The target is a YbaK/aminoacyl-tRNA synthetase-associated domain-containing protein from Rhodospirillales, possibly a single domain of it.

Target sequence: MPEAFYRLKAFLSERGTAFRLTEHAPEGRTDLASALRGHALADSAKSMVVQVRTPGQADRYFLAVVPGHRRVDFKRIEQITGGKKASLAPAQLAGELTGCVMGAVPPFSFHPDLTPLVDPDLFDRAQVVFNAARLECSIWLAGSDFAALAKPHAAAIAEAELVPA

The binder is a 77-residue minibinder.

Starting binder sequence: MDKELFKKYFKRLIKYAEENPKMSSEEILKEFLKEEREEREEAKKLFPEYLYYLYMGADGPGGVSVEKVLEAIDDED

Predicted starting complex, target first:
Amino acid sequence: MPEAFYRLKAFLSERGTAFRLTEHAPEGRTDLASALRGHALADSAKSMVVQVRTPGQADRYFLAVVPGHRRVDFKRIEQITGGKKASLAPAQLAGELTGCVMGAVPPFSFHPDLTPLVDPDLFDRAQVVFNAARLECSIWLAGSDFAALAKPHAAAIAEAELVPA
Amino acid sequence: MDKELFKKYFKRLIKYAEENPKMSSEEILKEFLKEEREEREEAKKLFPEYLYYLYMGADGPGGVSVEKVLEAIDDED
């Protein structure tokens, strides 16, 4: 079994966070996984590893977390981090930093070089659901519990909705 | 990895996925490969990378855009 699965469960248990664990057909795409699990796409936490480069400095890595129906705003990540160019990390490096098969990355980082950036659109939901470091396994958190864990890493990194006010 | 070959197949793969929105990422790749008889062997070698970017949401409403994927591929060393 992947070590990341047990690290995630230990992380939640150590903090007294109640969680529900469910099994399903393997799926790494957030919209399809949400359909399998039976909840709104907006209640999914979508995680990806973003590389931020600045000439003359070492590359930095961030775990970008947005609701499953929204895209990551890479320019906003550049602004927040002070970096020159934000892009997806290469697949192999993303796997190394997360300890997870791609598609299964939970919205928490256990690597000192991988800093979370969590969009606050996830903080006001009744529930937050995500793959538990396995393509066939998911965790359900009460939204208030997810928000409490994620607020120290709050960053408005989702693309603005295009519908005019 | 052959960046130009990856981008050639990825653009076609995304178009195929958009036309088949109920298919899983694995099903999309398997069906796509059936249609690529001449370059099927090369496409198979790129299967893990295609899954990675499909999982990042390139063919759906969230995650990352196709354009950002193509930039990431161009920037790999």

Every structure here is a computed model, and every effect on binding is a prediction drawn from such models, not a laboratory measurement.

## Y55R

In the event of Y55R, affinity for the target will probably decrease, by a clear but not drastic margin. The starting design is the reference here. Its Y55, on helix 3, lies against the target's G28, R29, M102 and G103, and its backbone hydrogen-bonds to the target's K46. The model gives no reliable placement for R55, so its new contacts can't be read. One likely problem is charge: arginine brings a positive group to a patch that already holds the target's positive R29. The reference stays as it was.

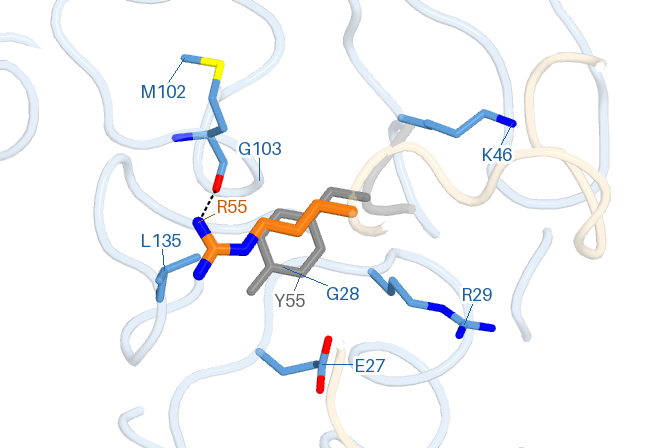
Y55R in close-up, with the old side chain in gray, the new one in orange and target residues including R29, K46, M102 and G103 in blue. Only one of the repeated predictions is pictured each time, with dashes for its possible hydrogen bonds; a bond that most other predictions lack is treated as absent in the text.

## L54K

Of the two, the reference and the L54K mutant, the better predicted binder is the reference, by a wide margin. L54 is the neighbor of Y55 on helix 3, yet it has only a marginal contact with the target, at R29. K54 can't be placed with any certainty. So little lost contact doesn't explain so large a drop. Perhaps this leucine matters more to the binder's own packing, where a charged lysine would be a poor substitute. L54 is kept.

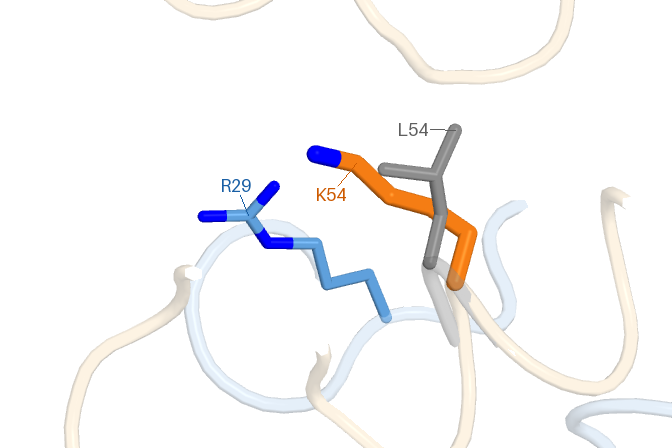
L54K in close-up, with the target's R29.

## P61I

For the binder in complex with the target, P61I is predicted to be an affinity-reducing change, and plainly so. P61 sits in the loop after helix 3, at the edge of the target's L41, H69, R70 and R71, touching each only lightly. Where I61 would settle is unclear in the model. Isoleucine is also nonpolar, so lost greasiness is an unlikely culprit. Proline's stiffness may help hold the loop in shape, though the contacts can't confirm it. The proline remains.

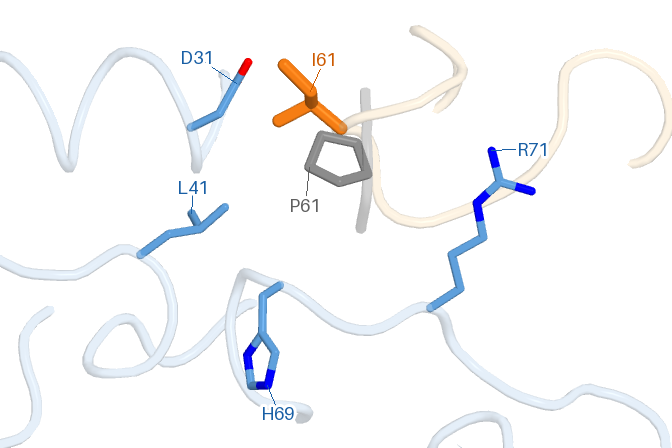
P61I in close-up, with the target's D31, L41, H69 and R71.

## A72K

Due to A72K, the interaction is predicted to be badly undermined. A72 is on helix 4, where its small side chain just reaches the target's L88. The model can't say where K72 goes. Still, a long, charged side chain replaces a tiny nonpolar one beside a leucine, and lack of room is a reasonable inference. The change is dropped, so the starting design is still the reference.

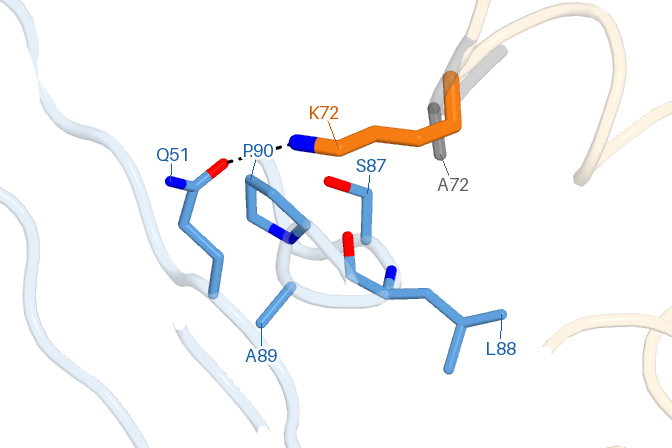
A72K in close-up, with target residues Q51, S87, L88, A89 and P90.

## M56Q

With M56Q, affinity for the target will probably increase, and by a clear step. In the reference, M56 on helix 3 rests against the target's M48. Q56 leaves that residue and lies against the target's L88 instead. Elsewhere, the binder's S25 gains hydrogen bonds to the target's E27 through both its backbone and its side chain, and the binder's Y52 now also reaches the target's A94. The gain may owe more to these new contacts than to glutamine itself, which is polar and has no obvious advantage next to a leucine. M56Q is carried forward, and the design containing it becomes the reference.

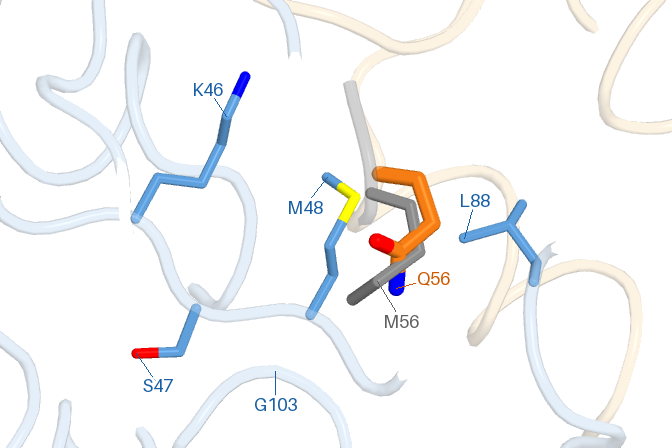
M56Q in close-up, with target residues K46, S47, M48, L88 and G103.

## A72L

Between the reference and the A72L mutant, the better binder is predicted to be the reference, again by a wide margin. The starting point is the same small alanine on helix 4, grazing the target's L88. L72 has no dependable position in the model. Unlike lysine, leucine is nonpolar, so charge can't be the whole story at this position. Both replacements are much bigger than alanine, which makes size the likelier common problem. A72 stays.

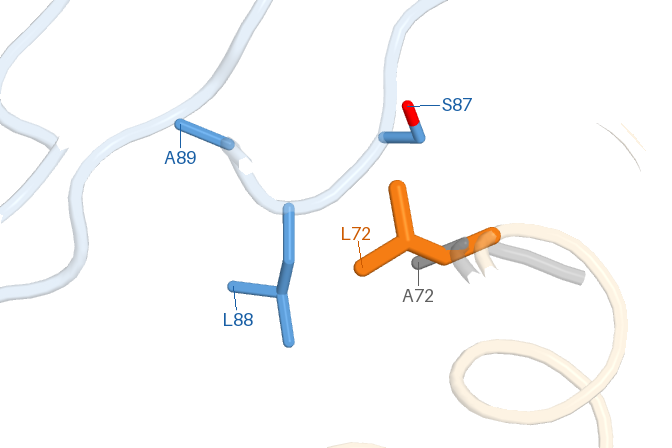
A72L in close-up, with the target's S87, L88 and A89.

## L54V

For the complex, L54V is expected to be a strongly affinity-reducing change. Valine is nonpolar like leucine and only slightly smaller, and L54 has little more than a passing contact with the target's R29. The model leaves V54's placement unsettled. Direct contacts therefore don't account for the size of the loss. It does suggest that position 54 needs leucine's particular size and shape, probably for the binder's own sake. The reference is unchanged.

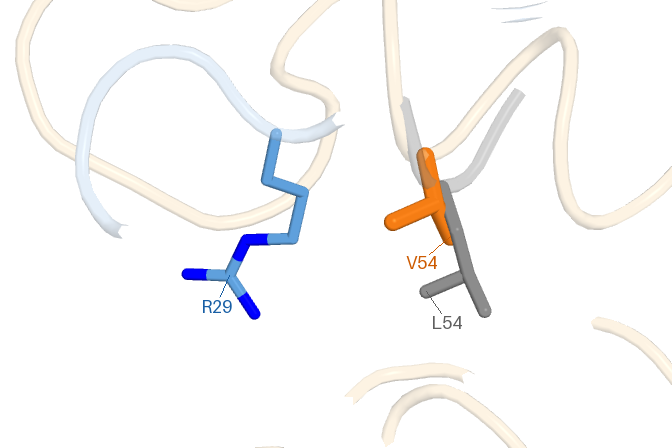
L54V in close-up, with the target's R29.

## K68R

Due to K68R, the interaction is predicted to be essentially undisturbed. K68, on helix 4, lies against the target's F74, and its side chain hydrogen-bonds to the backbone of the target's A86. R68 keeps the contact with F74 but loses that hydrogen bond. Both side chains are long and positively charged, which may be why the swap costs so little. With no gain to bank, lysine stays.

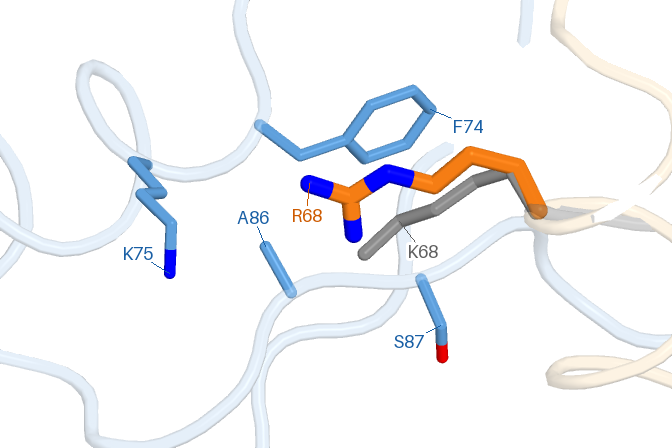
K68R in close-up, with target residues F74, K75, A86 and S87.

## D75Y

In the event of D75Y, affinity for the target will probably decrease, by a moderate amount. D75 sits near the end of helix 4, where its negative side chain forms a salt bridge with the target's K85 and its backbone hydrogen-bonds to the target's R53. Y75 lies against R53 but can't replace the salt bridge, since it has no negative charge. The binder's K68 also ends up near K85, positive beside positive. Losing the acid is the likely cost, and D75 is retained.

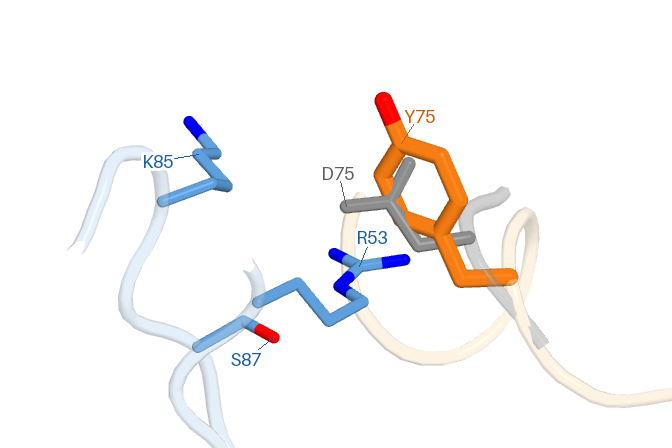
D75Y in close-up, with the target's R53, K85 and S87.

## G57D

The reference is the better predicted binder of the target here, with the G57D mutant clearly behind. G57, at the end of helix 3, has almost no contact with the target beyond a light touch on R29. D57 makes far more: a salt bridge with R29 and a side-chain hydrogen bond to the backbone of T30. But it also sits close to the target's D31, which is negative too, and S25's backbone hydrogen bond to E27 disappears. That repulsion and lost bond may outweigh the new contacts. Glycine remains at 57 in the reference.

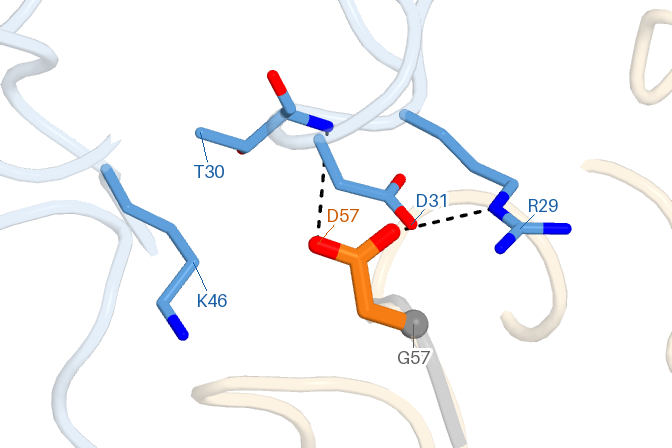
G57D in close-up, with target residues R29, T30, D31 and K46.

## L54G

For the binder in complex with the target, L54G is predicted to be a severely affinity-reducing change. Glycine removes the whole side chain, and the model finds no trustworthy position for the mutant residue. As before, the slight contact with the target's R29 is too small to explain the result. A charged, a slightly smaller and now an absent side chain all fare far worse at this position, which fits a structural role for L54 within the binder. The leucine stays.

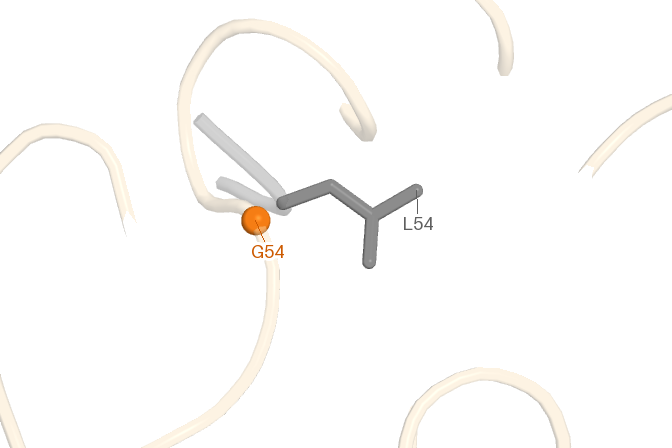
L54G in close-up, with no target residue near enough to be drawn.

## G57A

Due to G57A, the interaction is predicted to be reinforced, by a clear margin. A57 itself has no lasting contact with the target. The differences are nearby: the backbones of the binder's M23 and A58 now hydrogen-bond to the target's R29, and the side chain of D59 hydrogen-bonds to the backbone of T30. In exchange, both S25 hydrogen bonds to E27 are lost. Alanine is generally more at home in a helix than glycine, so a steadier helix end is a plausible reason. G57A joins M56Q in the reference.

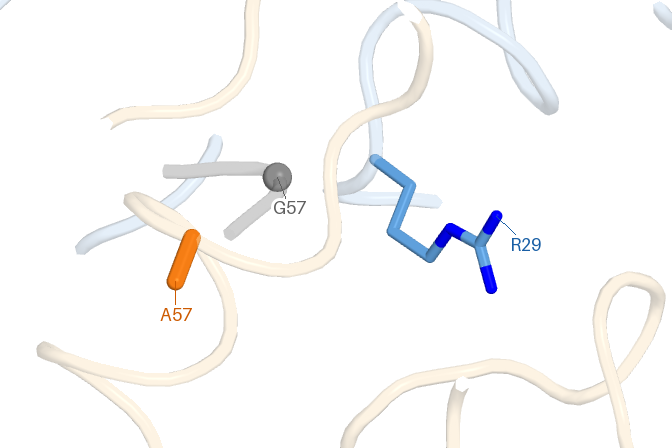
G57A in close-up, with the target's R29.

## Y55L

With Y55L, affinity for the target will probably increase, again by a clear step. In the reference, Y55 lies against the target's G28, R29, M102 and G103. L55 keeps the first three and gives up G103, while the binder's E76 loses its contact with the target's P90. The contact list shrinks, so it doesn't explain the gain. Leucine is nonpolar and suits M102, and unlike arginine it adds no positive charge beside R29. Y55L is carried forward, so the reference now holds M56Q/G57A/Y55L.

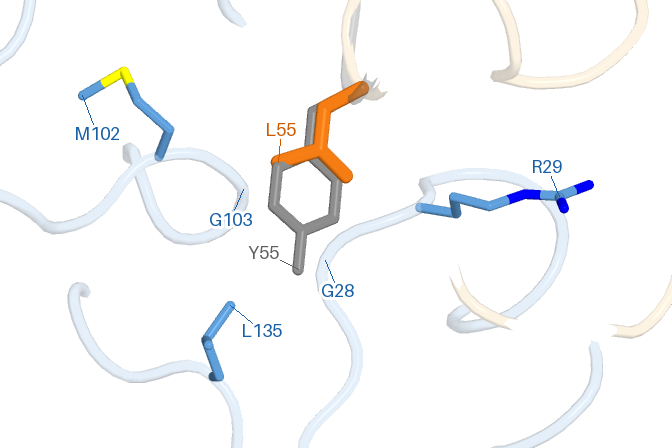
Y55L in close-up, with target residues G28, R29, M102, G103 and L135.

## P61V

Of the reference and the P61V mutant, the better binder is predicted to be the reference, and the gap is large. In this reference, P61 lies firmly against the target's L41 and H69. V61 keeps H69 but loses L41. Valine is nonpolar and similar in size, so, as with isoleucine, the likelier loss is proline's rigidity in the loop. P61 stays.

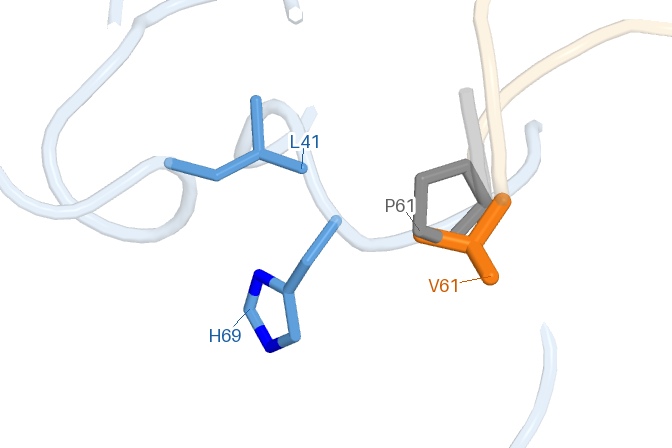
P61V in close-up, with the target's L41 and H69.

## V69I

For the complex, V69I is predicted to be an affinity-neutral change. V69, on helix 4, only skims the target's L88, and I69 does the same. The two side chains are both nonpolar and differ little in size, so a flat result is unsurprising. Valine is kept in the reference.

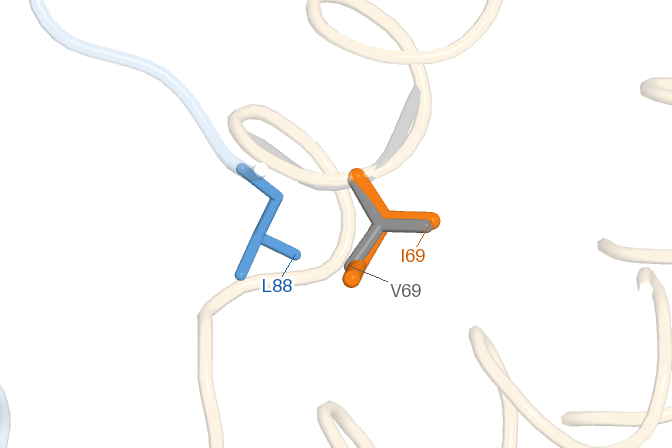
V69I in close-up, with the target's L88.

## D59F

Due to D59F, the interaction is predicted to be severely undermined. D59, in the loop after helix 3, is busy: its side chain hydrogen-bonds to T30 and to T30's backbone and forms a salt bridge with the target's K46, all despite sitting near the negative D31. The model has no firm placement for F59. Whatever its position, phenylalanine has no charge to pair with K46 and no side-chain group to hydrogen-bond with T30. D59 is retained.

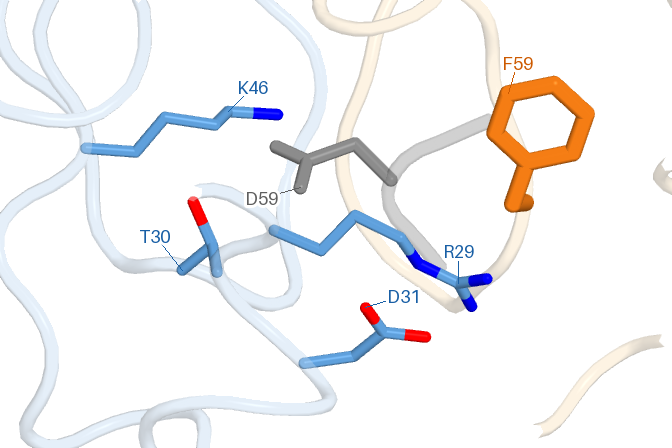
D59F in close-up, the mutant laid onto the earlier design's pose, with the target's R29, T30, D31 and K46.

## K22N

In the event of K22N, affinity for the target will probably stay put. K22 sits in a loop near the start of the binder and makes only glancing contact with the target's L32. N22 does no more. Even losing a positive charge seems to matter little where the side chain does so little. The reference keeps its lysine.

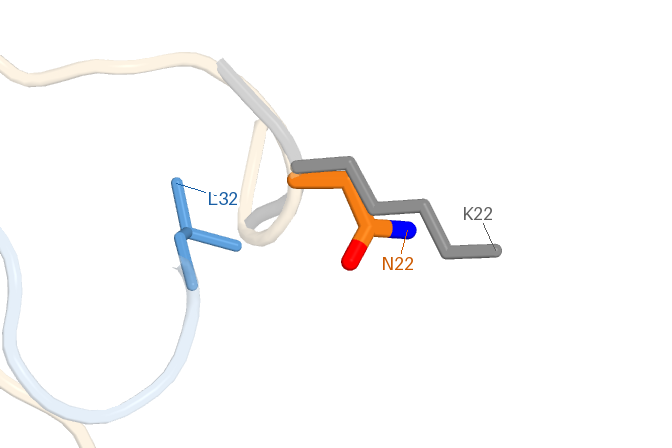
K22N in close-up, with the target's L32.

## A72I

The reference is predicted to be a far better binder than the A72I mutant. A72 grazes the target's L88, while I72 presses against both S87 and L88. Yet the binder's Y52 loses its contact with the target's A89, and V64 loses L88. A bulkier side chain probably crowds its neighbors, in line with the lysine and leucine results. Alanine stays.

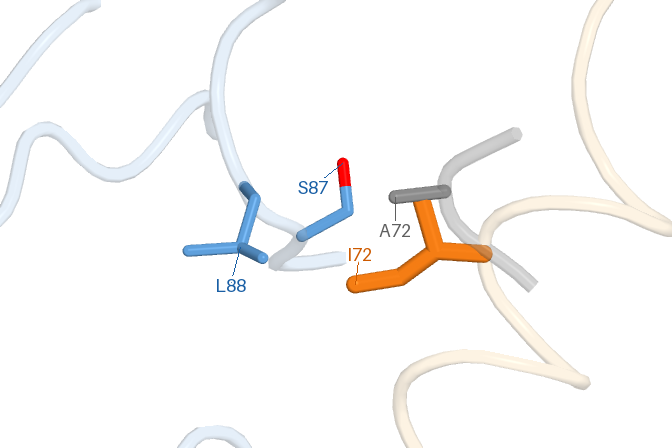
A72I in close-up, with the target's S87 and L88.

## The best design

The overall best is M56Q/G57A/Y55L, predicted to bind far better than the starting design.

Final binder sequence: MDKELFKKYFKRLIKYAEENPKMSSEEILKEFLKEEREEREEAKKLFPEYLYYLLQAADGPGGVSVEKVLEAIDDED

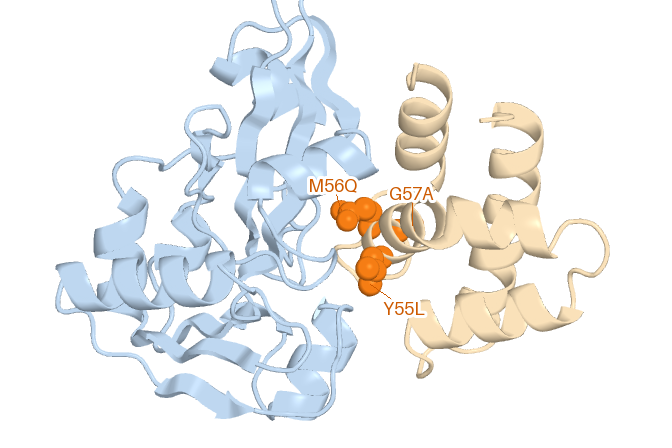
The whole final complex, target in pale blue and binder in pale orange, with the changed side chains as orange spheres.

## What this target wants from a binder

The predictions favor a nonpolar side chain at 55, against the target's G28, R29 and M102: leucine does better than tyrosine, while arginine does worse. At 59 they favor an acid, which can pair with K46 and hydrogen-bond to T30. D75 plays a similar role opposite K85, and tyrosine is a poor stand-in. Position 68 appears to want a long, positive side chain beside F74, and lysine and arginine serve about equally.

Y52 also looks central in the final model, reaching A89, P90, A91, A94 and M102, but it was never varied, so its importance is untested.

Some positions matter without touching much. The predictions favor leucine at 54, proline at 61 and nothing larger than alanine at 72. At 57, alanine is favored over glycine, and aspartate is disfavored despite its salt bridge with R29. Glutamine is favored over methionine at 56, though why is less certain.

What to avoid, then, is bulk at 72, extra positive charge near R29, extra negative charge near D31, and the loss of acids that face the target's lysines. A new contact is not enough if it disturbs the ones around it.